The target is a bacterial peptidase C39 domain-containing protein.

Target sequence: MLEPVVQEEATGCGIASVANILGKTYSEMKAVANAMGIHAPDKSLWSDTQYVRRMLSSAGVKTSADETPFESWEALPNLALLSIKHHQEEGKDYWHWVVFKRVGGQPFVLDSASYLPSNIRQDFDAMQPKWFIEVENA

Starting nanobody, numbered sequentially rather than by an antibody scheme: EVQLVESGGGVVQPGGSLRLSCVASRISYNMLVMAWYRQTPGNQRDWLATITREGGADYADSVKGRFTVSRDNAKNTVYLQMNSLRPEDTALYYCRDFFRNYWGQGTLVTVSS

Predicted starting complex, target first:
């Protein structure tokens, strides 16, 4: 049963994506993130992949150690953090975090962006993920 | 099953202080992220503070600077120190194991002159 999280901060997609994985609201997950020193407006995090791992670890949820290049939607694990909307500014990579999840074999993307008509996406051809982090089910 | 038990509630005058405690029922229980909430009649539970296992904390704006959350992991106990209490702090106070969704039964705090 999918109840997607909508991010409540402009740069909050990492917090929102972890909230989607852990079944928490944005504000609930933000409270944990901020207690760990993780703040959505912190620009140092916008090119960083470790803070989402730290948040999942605080809940006892393990992730793969490295980012895995995206090859196909069929090859994805059943639960993953994906990077989409890649762009560069002055040689630094930036992206938008989303969650890939299979429910009963059906693939979904949970995308927290506040401007979307639906935060449960299946328009796979419109998304161009670059890499993913596998999230282990607890 | 683990039970969380809050204590330390009572009646206090405005400007006073109280220290709430929340203890887990089993010695082997490993508290991870813990939080405090409060509830007034007819309203949803309001988040107040969150504390990580390592002691990092965050607070709702309404209590920041007046309330302090702390923990003693050896005693499986989390505390809420409440200072400069106001009548609007009157509520039933709950602790929560944040990710496991265990809640205590609450301890009542009444702030009245």
């Amino acid at each position: 049963m999918l109840e997607p999280v909508v991010q409540e901060e402009a740069t909050g997609c990492g917090i929102a994506s972890v909230a989607n994985i852990l079944g928490k609201t944005y504000s609930e997950m933000k409270a944990v993130a901020n207690a760990m020193g993780i703040h959505a407006p912190d620009k140092s995090l916008w090119s960083d992949t470790q803070y989402v791992r730290r948040m999942l670890s605080s809940a006892g949820v393990k992730t793969s150690a490295d980012e895995t290049p995206f090859e196909s939607w069929e090859a994805l694990p059943n639960l993953a953090l994906l990077s989409i909307k890649h762009h560069q500014e002055e040689g630094k990579d930036y992206w938008h975090w989303v969650v890939f999840k299979r429910v009963g074999g059906q693939p979904f993307v949970l995308d927290s962006a506040s401007y979307l008509p639906s935060n449960i996406r299946q328009d796979f051809d419109a998304m161009q993920p670059k890499w993913f982090i596998e999230v282990e089910n607890a | 099953e683990v039970q969380l038990v809050e204590s330390g509630g009572g009646v206090v005058q405005p400007g006073g202080s109280l220290r709430l405690s929340c203890v887990a029922s089993r010695i082997s229980y490993n508290m991870l992220v813990m939080a405090w909430y409060r509830q007034t009649p007819g309203n949803q539970r309001d988040w107040l503070a969150t504390i990580t296992r390592e002691g990092g904390a965050d607070y709702a704006d309404s209590v920041k600077g007046r309330f302090t959350v702390s923990r003693d992991n050896a005693k499986n106990t989390v505390y809420l120190q409440m200072n400069s209490l106001r009548p609007e702090d009157t509520a039933l106070y709950y602790c929560r194991d944040f990710f496991r969704n265990y809640w205590g039964q609450g301890t009542l705090v009444t702030v009245s002159s």

All structures here are computer models, and every effect on binding is predicted from them rather than measured.

## Step 1: N101T

In the starting design, which is the first reference, binder N101 in CDR3 forms a hydrogen bond with target K24. Mutating it to threonine reduces predicted binding. The variant cannot be placed reliably on the target, but the shorter, branched side chain may fail to reach the lysine. N101 stays.

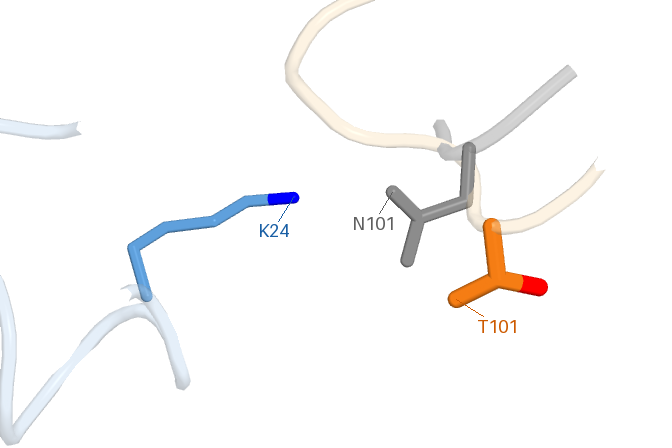
N101T beside target K24, with the old side chain in gray, the new one in orange and the target in blue. These views use one predicted model apiece and draw its polar contacts as dashes; some don't hold up in repeat predictions, and the text doesn't count them.

## Step 2: G56P

Binder G56, in CDR2, only grazes target A35. With proline here, predicted binding is greatly reduced and the binding geometry is uncertain. So light a contact hardly explains the loss. Proline may instead forbid a loop shape that glycine allows. The mutation is dropped.

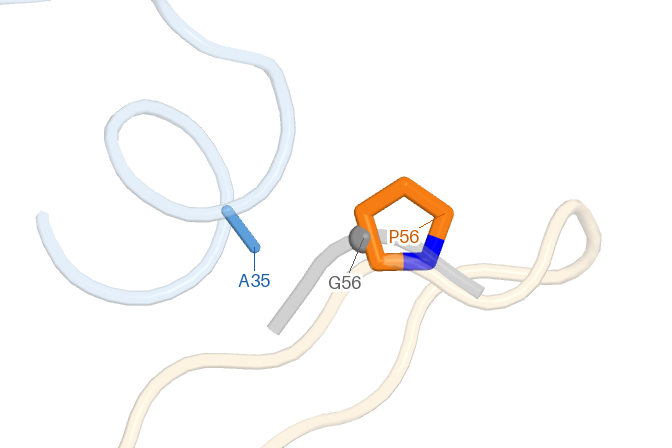
G56P beside target A35.

## Step 3: L32P and G56A

This step mutates two peripheral binder residues: L32 in CDR1, which brushes target S58, and G56, next to target A35. Predicted binding is sharply reduced, and neither mutation is kept. There is no dependable model of the complex. Either change could disturb its loop, and their effects cannot be separated.

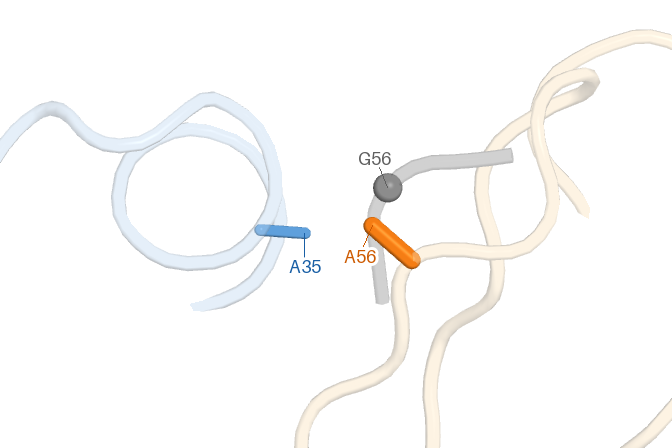
G56A beside target A35.

## Step 4: T52E and F98Y

Binder T52 in CDR2 rests on target A35. Binder F98 in CDR3 lies against target K24, E28 and V32, with a backbone hydrogen bond to K24. Changing them to glutamate and tyrosine reduces predicted binding, so the reference stands. The new contacts are uncertain. Both mutations add polarity near nonpolar target side chains, and either might be costly to bury.

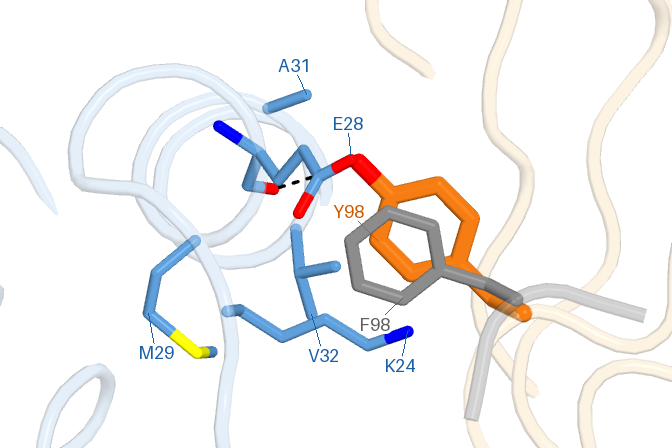
F98Y among target K24, E28, M29, A31 and V32.

## Step 5: T52W and F99I

Tryptophan replaces binder T52 over target A35, while isoleucine replaces F99, a CDR3 residue nestled among target L22, K24, M29, V32 and A59. Predicted binding is strongly reduced, and the pair is discarded. No reliable pose emerges. Tryptophan may be too bulky, or isoleucine may fill the ring's space poorly, but this step cannot tell which.

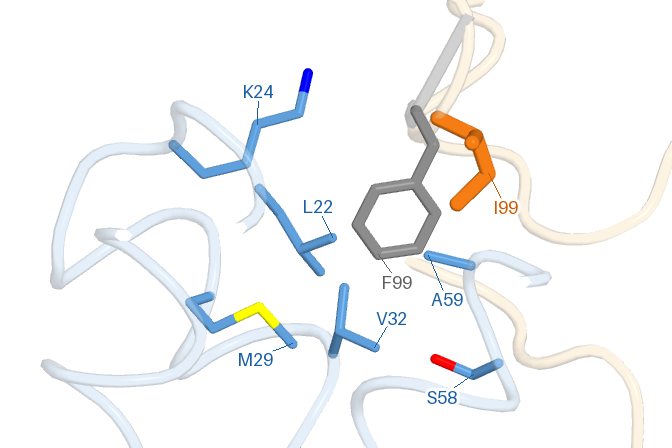
F99I, with the variant laid onto the reference pose, near target L22, K24, M29, V32, S58 and A59.

## Step 6: F98S

Binder F98, which contacts target K24, E28 and V32, becomes serine. The result is a large reduction in predicted binding. The variant's placement is unclear, though a small polar side chain probably gives up the nonpolar packing that phenylalanine supplies against this helix. F98 remains.

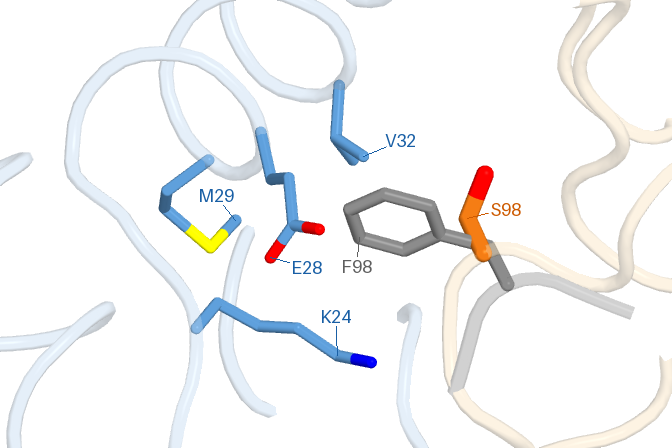
F98S with target K24, E28, M29 and V32.

## Step 7: G56K

A long, positively charged lysine takes the place of binder G56, at the edge of target A35. Predicted binding is greatly reduced, and glycine stays. Without a trustworthy pose the cause is a guess: the loop may need glycine's backbone freedom or lack room for a side chain.

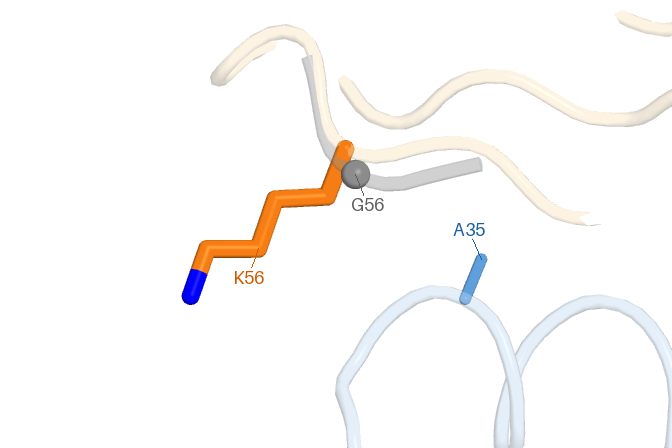
G56K next to target A35.

## Step 8: N101Y

Tyrosine replaces binder N101, the hydrogen-bond partner of target K24. This sharply reduces predicted binding and is not carried forward. New contacts cannot be assigned, but the large ring probably cannot put its hydroxyl where the compact amide meets the lysine.

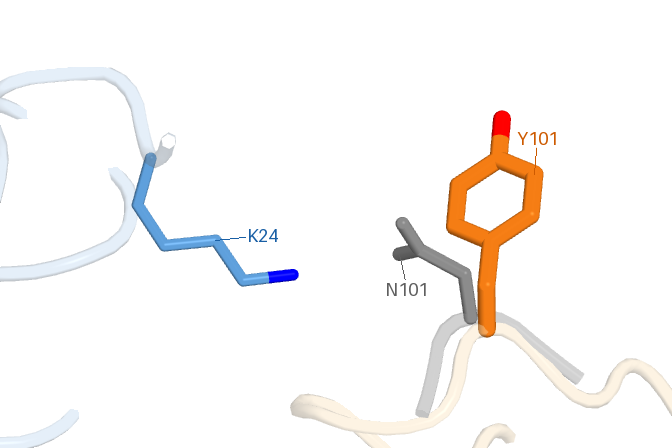
N101Y next to target K24.

## Step 9: G56D

Binder G56, in marginal contact with target A35, becomes a short, negatively charged aspartate. Predicted binding is reduced, though less severely than with lysine, and the reference holds. The pose is again unresolved. Since both charges lose ground, the loss of glycine itself seems a likelier cause than charge alone.

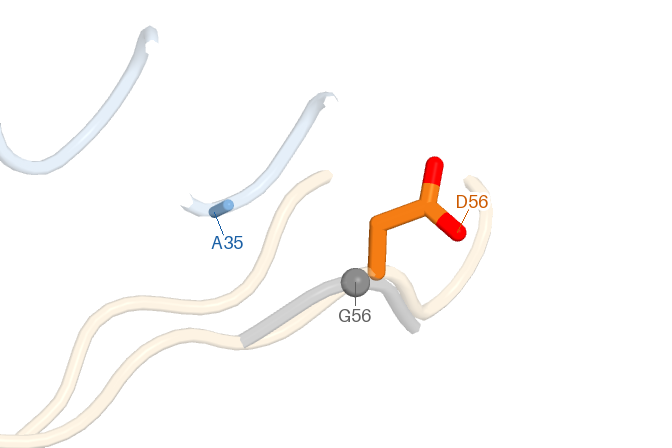
G56D with target A35.

## Step 10: V33M

Binder V33 in CDR1 sits against target V32 and S58. With methionine in its place, predicted binding is strongly reduced. The complex is not modelled with confidence. Methionine is also hydrophobic, so its extra length or lack of branching is the likely problem. V33 is retained.

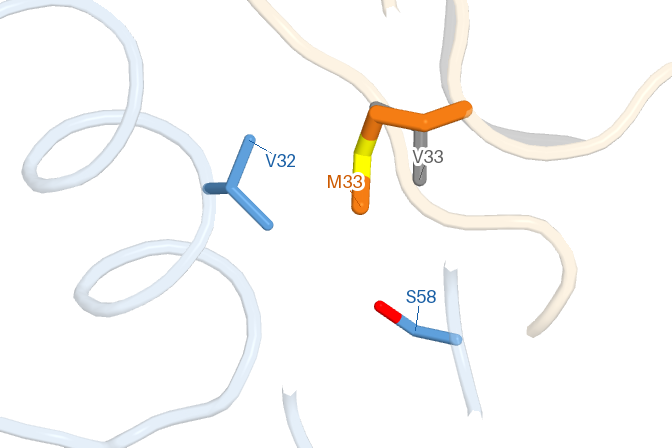
V33M with target V32 and S58.

## Step 11: N101D

Aspartate replaces binder N101, changing the amide that hydrogen-bonds to target K24 into a carboxylate. Predicted binding is improved, and this variant becomes the reference.

D101 forms a salt bridge with target K24, and elsewhere binder L32 gains contact with target A59. Unlike threonine or tyrosine, aspartate keeps asparagine's shape and reach. It probably preserves the geometry while adding a charge that complements the lysine.

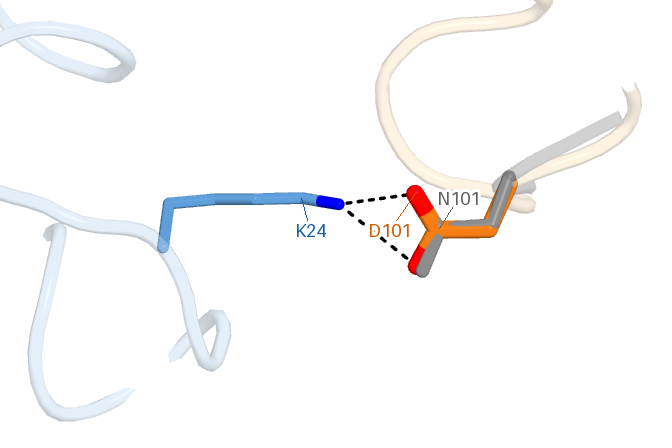
N101D with target K24.

## Step 12: V33F

On the reference that now carries D101, phenylalanine replaces binder V33 against target V32 and S58. Predicted binding is greatly reduced, so valine stays. No dependable pose is available, but the result agrees with methionine's in suggesting a space too tight for a larger hydrophobic group.

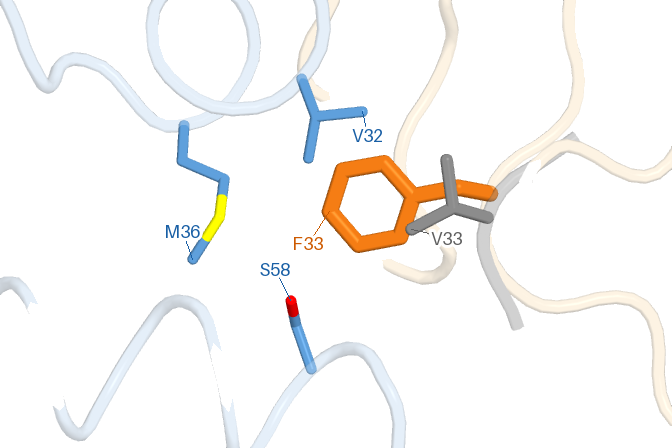
V33F near target V32, M36 and S58.

## Step 13: G56Y

Binder G56, which just skims target A35, is mutated to tyrosine. Predicted binding is sharply reduced and the mutation is set aside. The ring's position is uncertain. Rigid, charged and aromatic replacements all fare poorly, which points to a need for glycine's flexibility or minimal size.

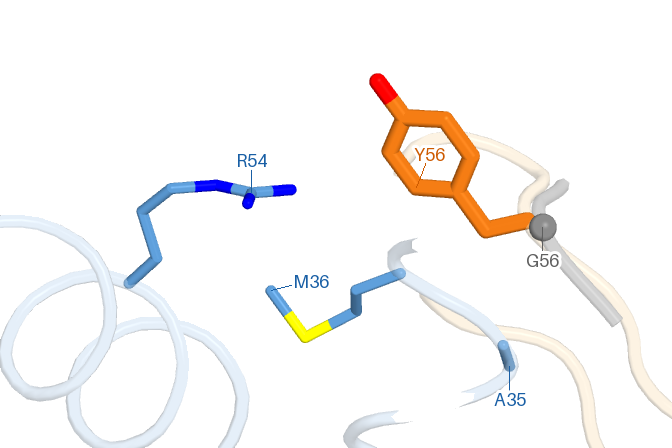
G56Y near target A35, M36 and R54.

## Step 14: F98L and F99Y

Neighboring CDR3 residues change together. Binder F98, on target K24, E28 and V32, becomes leucine. Binder F99, now surrounded by target L22, K24, M29, V32, S58 and A59, becomes tyrosine. The pair improves predicted binding, and both join D101 in the reference.

L98 keeps the backbone hydrogen bond to target K24 and leans on E28. Y99 lies against target L22, S58 and A59 and adds a hydrogen bond to S58. That bond may outweigh the packing these positions give up, including on target M29 and V32, while leucine may retain enough of the nonpolar bulk that serine lacks. Neither mutation is tested alone, so the gain belongs to the pair.

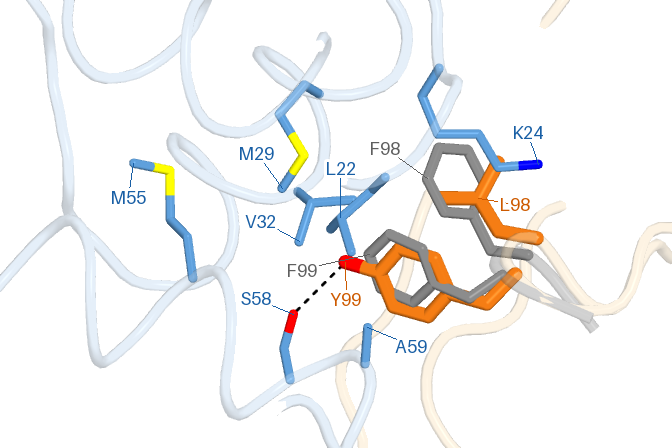
F98L and F99Y among target L22, K24, M29, V32, M55, S58 and A59.

## Step 15: V33Q

In the new reference, binder V33 contacts target V32. Substituting glutamine greatly reduces predicted binding, and valine is kept. The variant has no well-defined pose. Like methionine and phenylalanine, glutamine is larger than valine and may crowd the site, with the added cost of a polar amide facing a nonpolar partner.

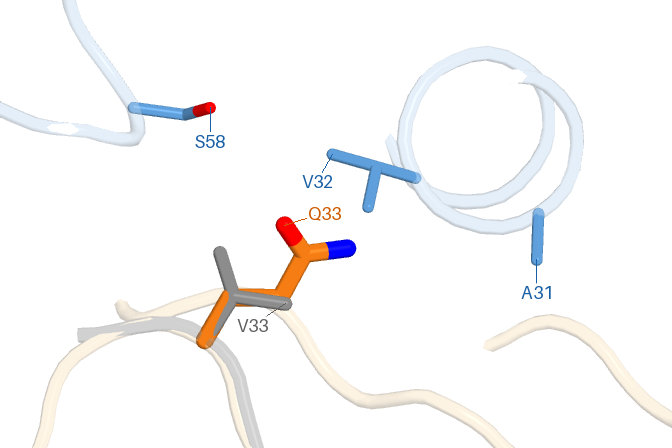
V33Q, with the variant laid onto the reference pose, near target A31, V32 and S58.

## Step 16: T52I

Binder T52, resting on target A35, becomes isoleucine. Predicted binding is greatly improved, and I52 is carried into the reference.

I52 keeps the contact with target A35 and also reaches M36. Nearby, binder D58 gains contact with target A31, while a hydrogen bond between the backbones of binder A57 and target A35 is lost. Isoleucine is branched like threonine but has an ethyl group in place of the hydroxyl, which likely suits this hydrophobic stretch of helix well enough to offset the lost bond.

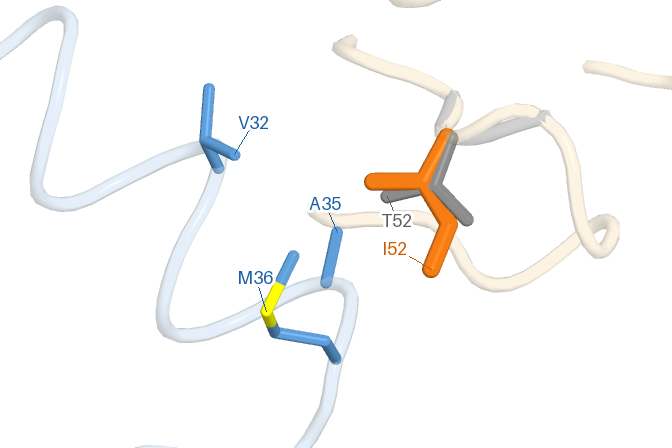
T52I with target V32, A35 and M36.

## Step 17: L32T

Binder L32 in CDR1, now lying against target A59, is mutated to threonine. Predicted binding is essentially unchanged, and the reference keeps leucine. T32 loses the packing against target A59 and makes only glancing contact with S58, which suggests that this packing contributes little.

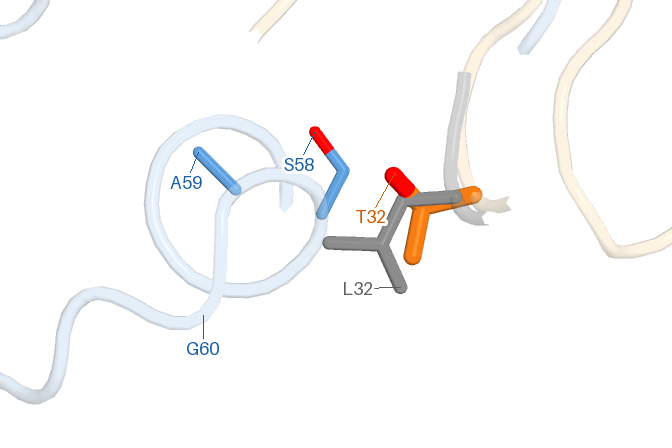
L32T near target S58, A59 and G60.

## The resulting design

The best design overall is the one from step 16, carrying T52I, F98L, F99Y and N101D. Its predicted binding is greatly improved over the start, and its interface is modelled with confidence.

Final sequence: EVQLVESGGGVVQPGGSLRLSCVASRISYNMLVMAWYRQTPGNQRDWLATIIREGGADYADSVKGRFTVSRDNAKNTVYLQMNSLRPEDTALYYCRDLYRDYWGQGTLVTVSS

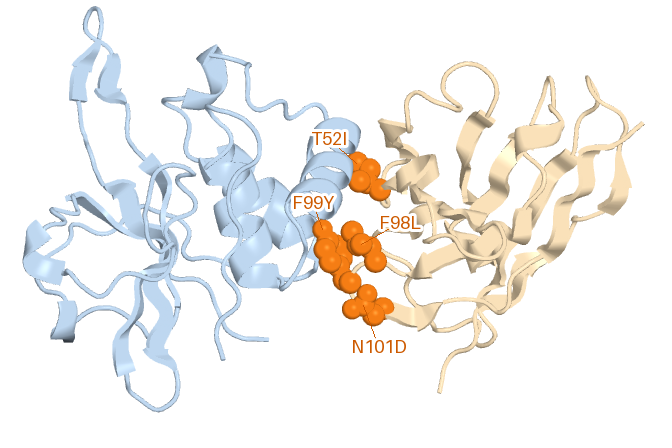
The whole final complex, with the target in pale blue, the binder in pale orange and the side chains that differ from the start as orange spheres.

## What the target wants from a binder

The predictions favor compact, largely nonpolar side chains along the target helix bearing A31, V32, A35 and M36. Isoleucine at binder position 52 gives the largest gain, and valine is preferred at 33. Binder W47, T50 and D58 also cover this helix, though they are never mutated.

In CDR3, the predictions favor complementary charges alongside hydrophobic packing. A short acid at binder position 101 pairs with target K24, and the unmutated binder R96 pairs with target E28, despite lying near the like charge of K24. Leucine at binder position 98 and tyrosine at 99 are favored as a pair, with the ring against target L22 and A59 and a hydrogen bond to S58. Binder position 32 accepts either leucine or threonine.

The predictions argue against enlarging binder V33, putting serine at 98, or using threonine or tyrosine at 101. They also disfavor every replacement tried for binder G56, so a residue with little contact is not necessarily free to change. L32P, G56A, T52E, T52W, F98Y and F99I appear only in pairs that reduce predicted binding, and their individual effects remain unknown.